Student: A tyrosine sits in a loop of the target's binding site, among leucines, valines and a methionine. What protein is this?

Tutor: Leucine rich repeat containing 52, from placental mammals, possibly just one domain of it. All structures and outcomes here are computed predictions, untested by experiment.

Student: The target sequence is: MSLTSAPGPGWLLFSFGMGLVSGSKCPHTCLCQTPEVICTGKQLAAYPPDIPLNTRRLYLDNNRITYLPAMNLGLLSDLVYLDCQNNLIREVMDYTFVGVFKLIYLDLSSNNLTLISPYSFSVLSNLVQLNISNNPHLSSLHKYTFANTSSLRYLDLRNTGLQILDHAAFHHLITLKTLYLSGNPWNCNCSLLDFSIYLIVSHLDQPGEGLTGS

The starting minibinder, our first baseline, is: SEERLRRILQFARDLFKALVERQKEKNGGKVSDDEIKEIAKKVNERVGGLLEDEDRPYTLSFNPETKDISISP

Predicted structure:
């Protein structure tokens, strides 16, 4: 009497081969490990075609992408994690993220952002963490930028071109726990004073230099 | 690809909803039927390119009575 063992080596190789050719679309430059798609450091000049529609985590970091196509990105309606750090993205247009309403984590740090349109994040009510740090030419944020990001807990604005904070952009973010502000050319004025009062009243964590940095 | 078409339809509906809500915010809580028709036109213009990539022609249509968007061959 003996127990039946697992299939032999030939079975394992056949199973891997069948899985690899099962017809799942994947950009040839990326590694698709459902539910993740990893395109880190692939010198991509554009958002890759053929990303599996059931992707939940998309890593586009460390490429040369200049633009996020809302219509293609919006087909990834299961997406919860998007890493676009270290690219060449110049602007985020209104409703860029419309179809990705489940997004919890968004990293746009270390890009060439000069503009975030007022409704860019308007559908991201589940967003918990937003990183737009290291965008030195991003000189302003509209008061509507965070109007609907009501779940936001972590916001990183370090090393941007921001000189003025409009308290109206932040006062409704009752879930906000941490706000990184250092490394910006802050201008001392009435708007900054109002925001400083907001920070004191809200007891937000400001790791690093905060508003005292230059 | 039926899954791709389903996601295109859902994207069009989500975009339509987002644009209607934005217009309501501008207007203090109301949106006119003419504004809704203009929004539906903008959604059709933005999404139409995705449908041109399909094997056969599909169109987006807007029903003004139900205020719903559908795809048809």
């Amino acid at each position: 009497m003996s127990l039946t063992s697992a299939p032999g080596p030939g079975w394992l190789l056949f199973s891997f081969g069948m899985g690899l050719v099962s017809g799942s679309k994947c950009p040839h430059t990326c590694l698709c490990q459902t539910p993740e798609v990893i395109c880190t450091g692939k010198q991509l000049a554009a958002y890759p075609p053929d990303i599996p529609l059931n992707t939940r985590r998309l890593y586009l970091d460390n490429n040369r992408i200049t633009y996020l196509p809302a219509m293609n990105l919006g087909l990834l309606s299961d997406l919860v994690y998007l890493d676009c750090q270290n690219n060449l993205i110049r602007e985020v247009m209104d409703y860029t993220f419309v179809g990705v309403f489940k997004l919890i984590y968004l990293d746009l740090s270390s890009n060439n952002l000069t503009l975030i349109s007022p409704y860019s994040f308007s559908v991201l009510s589940n967003l918990v963490q937003l990183n737009i740090s290291n965008n030195p030419h991003l000189s302003s944020l509209h008061k509507y930028t965070f109007a609907n990001t009501s779940s936001l807990r972590y916001l990183d604005l370090r090393n941007t071109g921001l000189q003025i904070l409009d308290h109206a952009a932040f006062h409704h973010l009752i879930t906000l726990k941490t706000l990184y502000l250092s490394g910006n050319p802050w201008n001392c004025n009435c708007s900054l004073l109002d925001f400083s009062i907001y920070l004191i009243v809200s007891h937000l964590d400001q790791p690093g230099e905060g508003l005292t940095g230059s | 690809s039926e899954e791709r078409l389903r996601r295109i339809l859902q994207f069009a509906r989500d975009l339509f909803k987002a644009l209607v809500e934005r217009q309501k915010e501008k207007n203090g809580g109301k949106v006119s039927d003419d504004e809704i028709k203009e929004i539906a036109k903008k959604v059709n213009e933005r999404v139409g390119g995705l449908l041109e990539d399909e094997d056969r022609p599909y169109t987006l249509s807007f029903n003004p009575e139900t205020k719903d968007i559908s795809i048809s061959p």

Tutor: That tyrosine is target Y95, and the binder meets the site mainly through its first helix. Edits always refer to the binder.

Student: Binder R7 lies against target L53 and L75, hydrogen-bonds to their backbones and to S77, and forms a salt bridge with D78. Binder I8 touches target L75, and binder L50 touches target M71. True or false: R7Q/I8V/L50V would favor binding.

Tutor: False; predicted binding falls sharply, with no reliable placement of the binder. Glutamine lacks arginine's charge and reach, and both valines shorten hydrophobic side chains, so any of these edits could contribute.

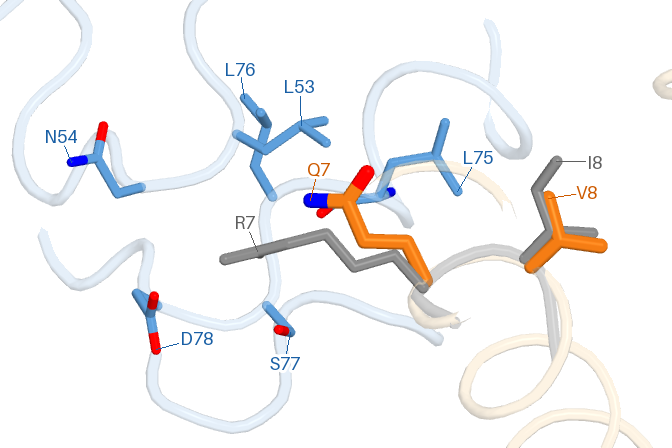
R7Q/I8V overlaid on the earlier pose near target L53, L75, S77 and D78, with old side chains gray, new ones orange and target residues blue. Throughout, dashed lines are the polar contacts of just the one model drawn; the discussion ignores those that don't recur across predictions.

Student: Binder L19 rests on target Y95, while R46, in the second helix, grazes target M71 and Y95. If the baseline acquires L19M/R46E, which way does binding move?

Tutor: Upward, most likely, and this becomes the baseline. M19 still meets Y95, and E46 only grazes M71. Flexible methionine may fit the ring better, but the edits' effects cannot be separated.

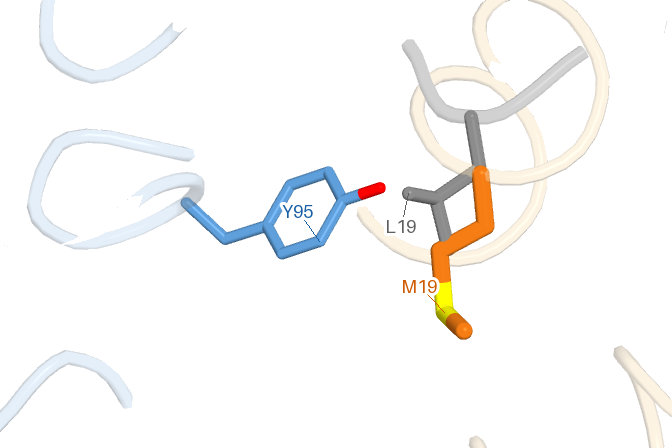
L19M beside target Y95.

Student: Binder D14 brushes target V98 and G99, and loop residue R56 has no lasting target contact. Does D14A/R56D improve binding?

Tutor: No, predicted binding stays about the same, so we keep the baseline. A14 brushes V98 and D56 stays clear. Binder Q10 gains a hydrogen bond to target S77, and binder F11 reaches target G99, without evident benefit.

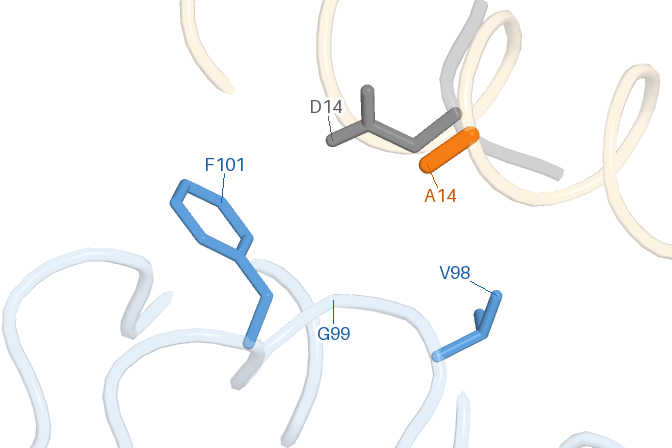
D14A near target V98, G99 and F101.

Student: Binder R4 leans on target L53, and M19 on target Y95. Would R4Q/M19Q count as affinity maturation?

Tutor: No, it erodes predicted affinity severely. Both glutamines keep those partners, so the contacts don't explain the drop. A polar amide may suit the ring less well than methionine does.

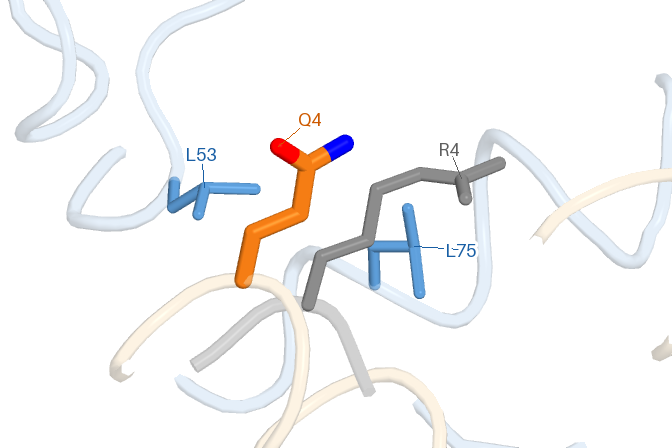
R4Q near target L53 and L75.

Student: With binder I8 against target L75 and M19 against target Y95, would I8M/M19R hurt binding?

Tutor: Yes, it's predicted to hurt. M8 touches both M71 and L75, and R19 stays on Y95. However, binder R4 moves from target L53 to L75, and binder L50 loses L75. Crowding there, or charge at position 19, may be responsible.

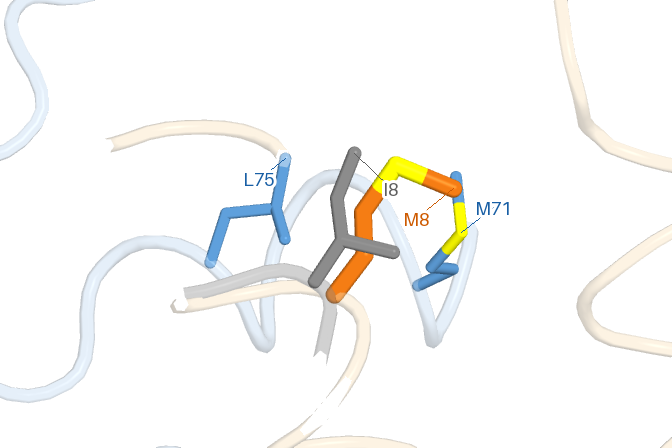
I8M beside target M71 and L75.

Student: Binder F11 nestles among target A70, M71, G74 and V98, while E25 skims target Y119. True or false: F11G/E25L would favor binding.

Tutor: False; the prediction is far worse, and the binder sits differently. L25 contacts Y119, but G11 hardly reaches M71. Losing the ring probably empties a hydrophobic patch, and glycine also tends to destabilize helices.

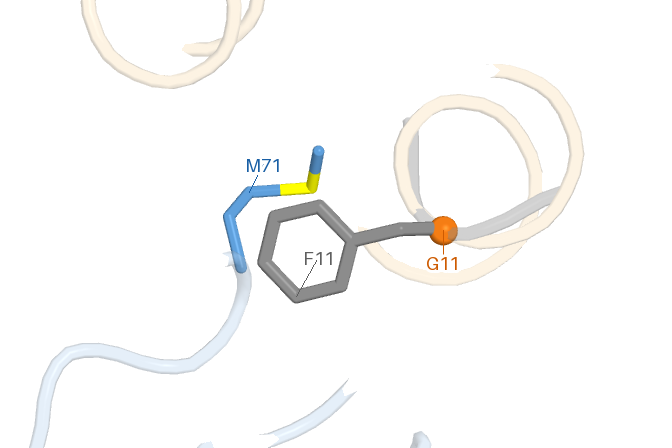
F11G near target M71, with the old binder overlaid on the new pose.

Student: Suppose the baseline acquires R7K/F11N, replacing the arginine paired with target D78 and the ring against target M71 and V98. Where does binding go?

Tutor: Steeply downward, most likely, and no dependable pose emerges. Lysine keeps the charge but lacks arginine's broad hydrogen-bonding head, while asparagine is small and polar for that patch. Either could matter.

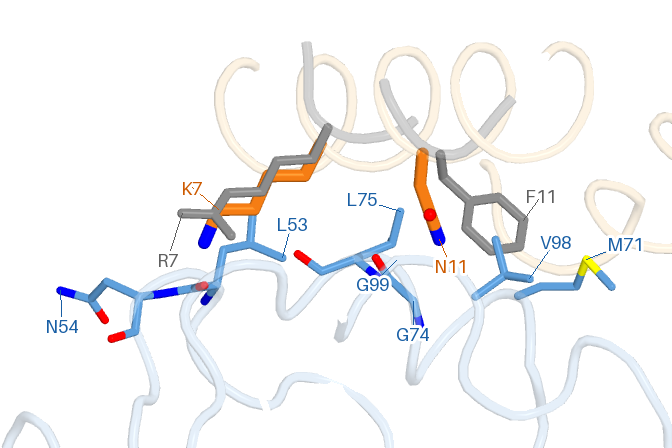
F11N/R7K overlaid on the earlier pose near target L53, M71, L75 and V98.

Student: What about F11Y/A40G? Binder F11 covers that same patch, and A40, in the second helix, has no stable target contact. Does binding improve?

Tutor: Yes, predicted binding goes up, giving a new baseline. Y11 contacts target M71, G74, L75 and V98, trading A70 for L75, and binder D14 now meets target F101. G40 stays off the target. Tyrosine plausibly preserves the aromatic fit while adjusting it, though it isn't tested alone.

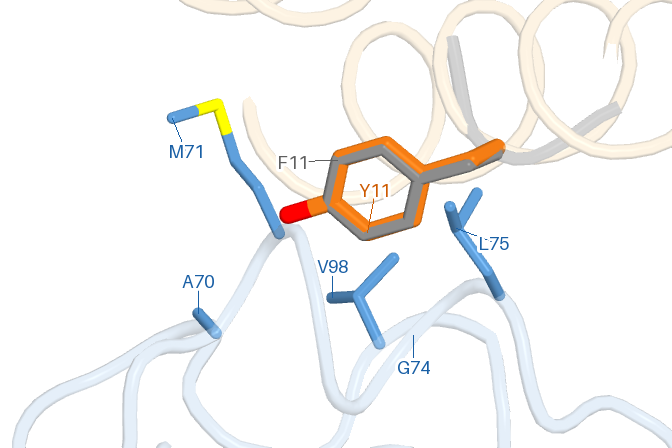
F11Y among target A70, M71, G74, L75 and V98.

Student: Binder E3 grazes target L53, R4 rests on it, and D14 lies against target F101. Would E3L/R4A/D14G mature affinity?

Tutor: No, predicted affinity declines. L3 settles on L53, but A4 hardly reaches it, and G14 only brushes V98. Binder Q10 bonds to target S77 and binder Y11 touches target A70, yet binder I8 and L50 both lose target L75. The lost packing may outweigh the gains.

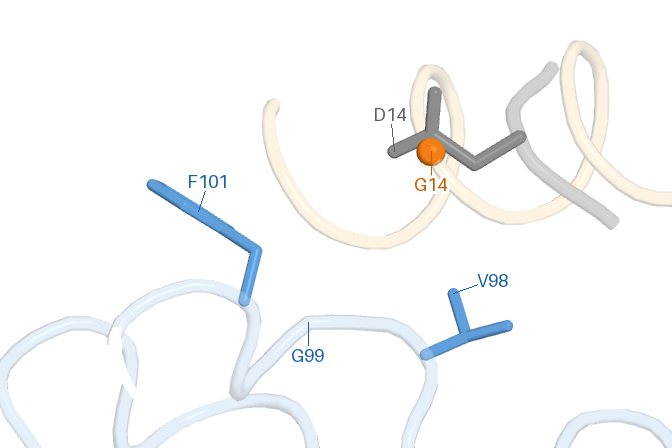
D14G near target V98, G99 and F101.

Student: Binder R7 holds its polar network, I8 touches target L75, and E25 now contacts and hydrogen-bonds to target Y119. Would R7Y/I8V/E25Q hurt?

Tutor: Yes, it's predicted to hurt badly, leaving the binder's placement uncertain. Tyrosine cannot form the salt bridge with target D78, a plausible cause, though the other edits may add to it.

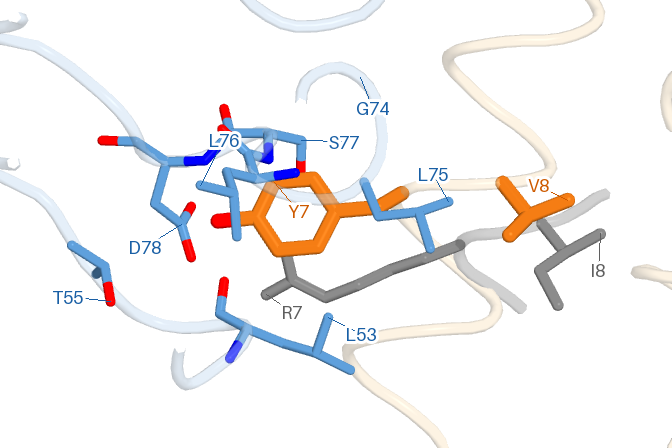
R7Y/I8V overlaid on the earlier pose near target L53, L75, S77 and D78.

Student: Neither binder K17 nor K41 makes steady contact with the target. True or false: K17E/K41E would favor binding.

Tutor: False; predicted binding is essentially unaffected, and the baseline stands. Neither glutamate engages the target, which probably explains why reversing these charges matters little.

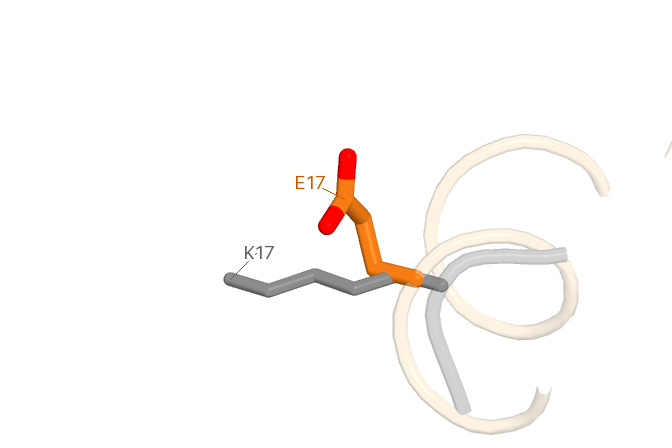
K17E, with no target residue close enough to draw.

Student: Binder E3 skims target L53, R7 pairs with target D78, and D14 touches target F101. With E3Q/R7W/D14R, which direction does binding take?

Tutor: Far downward, most likely, with no trustworthy pose. Tryptophan is bulky and uncharged, so it probably cannot reproduce arginine's bonds. The charge reversal at position 14 may also count.

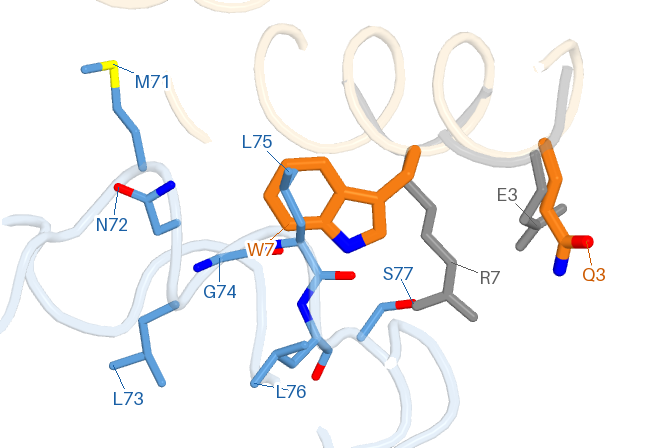
R7W/E3Q overlaid on the earlier pose near target M71, G74, L75 and S77.

Student: R7H/D14Y/V47I alters those same partners of target D78 and F101, plus a valine grazing target M71. Does it bind better?

Tutor: No, it's predicted to bind much worse, and the pose shifts. H7 retains only L53, Y14 meets F101, and I47 has no steady contact. Binder Y11 gains target A70, while binder I8 loses target L75. Histidine seems too short to span the polar network.

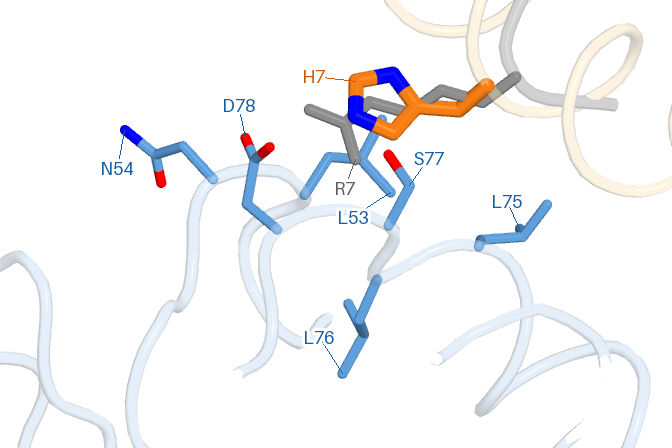
R7H near target L53, L75, S77 and D78.

Student: Besides R7 with its network, there's binder L15 on target Y95 and V98, and E25 bonded to target Y119. Is R7M/L15K/E25R affinity-maturing?

Tutor: No, expected affinity collapses, and no convincing pose remains. Methionine has length but cannot donate side-chain hydrogen bonds, and lysine brings charge to a hydrophobic surface. The causes stay entangled.

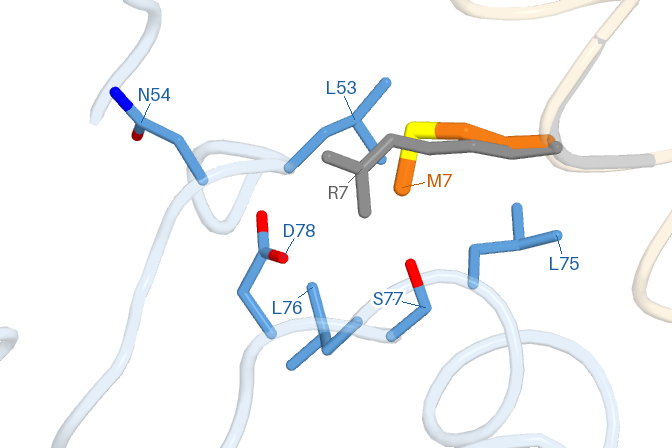
R7M overlaid on the earlier pose near target L53, L75, S77 and D78.

Student: Binder A18 touches target Y95, while G49 in the second helix and S61 in a strand have no regular target contacts. Would A18I/G49T/S61T hurt?

Tutor: No, it's predicted to help, and it becomes the baseline. I18 reaches target Y95, V98, F101 and V123. T49 grazes target M71, T61 stays clear, and binder E25 loses its hydrogen bond to target Y119. Isoleucine probably fills hydrophobic space that alanine leaves open, though the threonines may contribute.

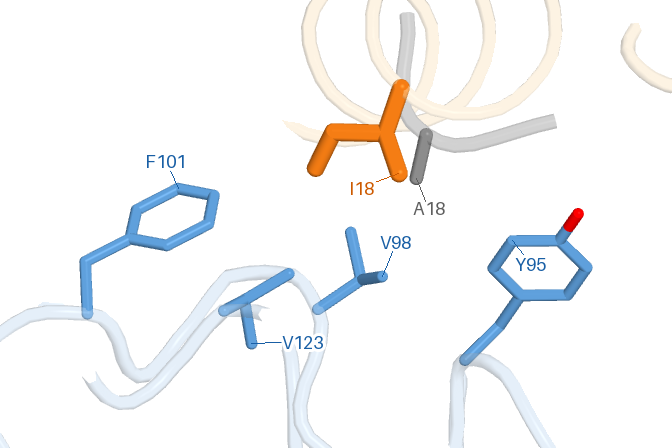
A18I among target Y95, V98, F101 and V123.

Student: Which design is best overall?

Tutor: That one, carrying F11Y/A18I/L19M/A40G/R46E/G49T/S61T. It has a confidently modelled interface and far better predicted binding than the start.

Its sequence is: SEERLRRILQYARDLFKIMVERQKEKNGGKVSDDEIKEIGKKVNEEVGTLLEDEDRPYTLTFNPETKDISISP

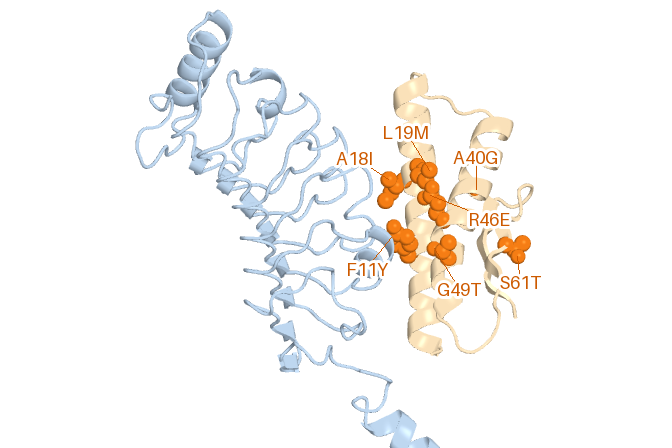
The final complex, with the target pale blue, the binder pale orange and side chains that differ from the start as orange spheres.

Student: So what does this target want from a binder?

Tutor: The predictions favor a helix with a polar anchor beside a hydrophobic face. The anchor is binder R7, bonding to target S77, D78 and the backbone of L53 and L75. Every variant replacing it fares far worse, though always with other edits.

The face favors an aromatic ring at position 11 against target M71, G74 and V98, with hydrophobic L15, I18 and M19 around target Y95. Binder I8 and L50 cover target L75. At the ends, binder R4 rests on target L53, and binder R22 meets target Y119 and hydrogen-bonds to S122.

The predictions argue against replacing R7, shrinking the ring, loosening the packing on target L75, or putting polar or charged side chains at binder positions 15 and 19. Charge changes away from the interface, at binder positions 17, 41 and 56, appear tolerated.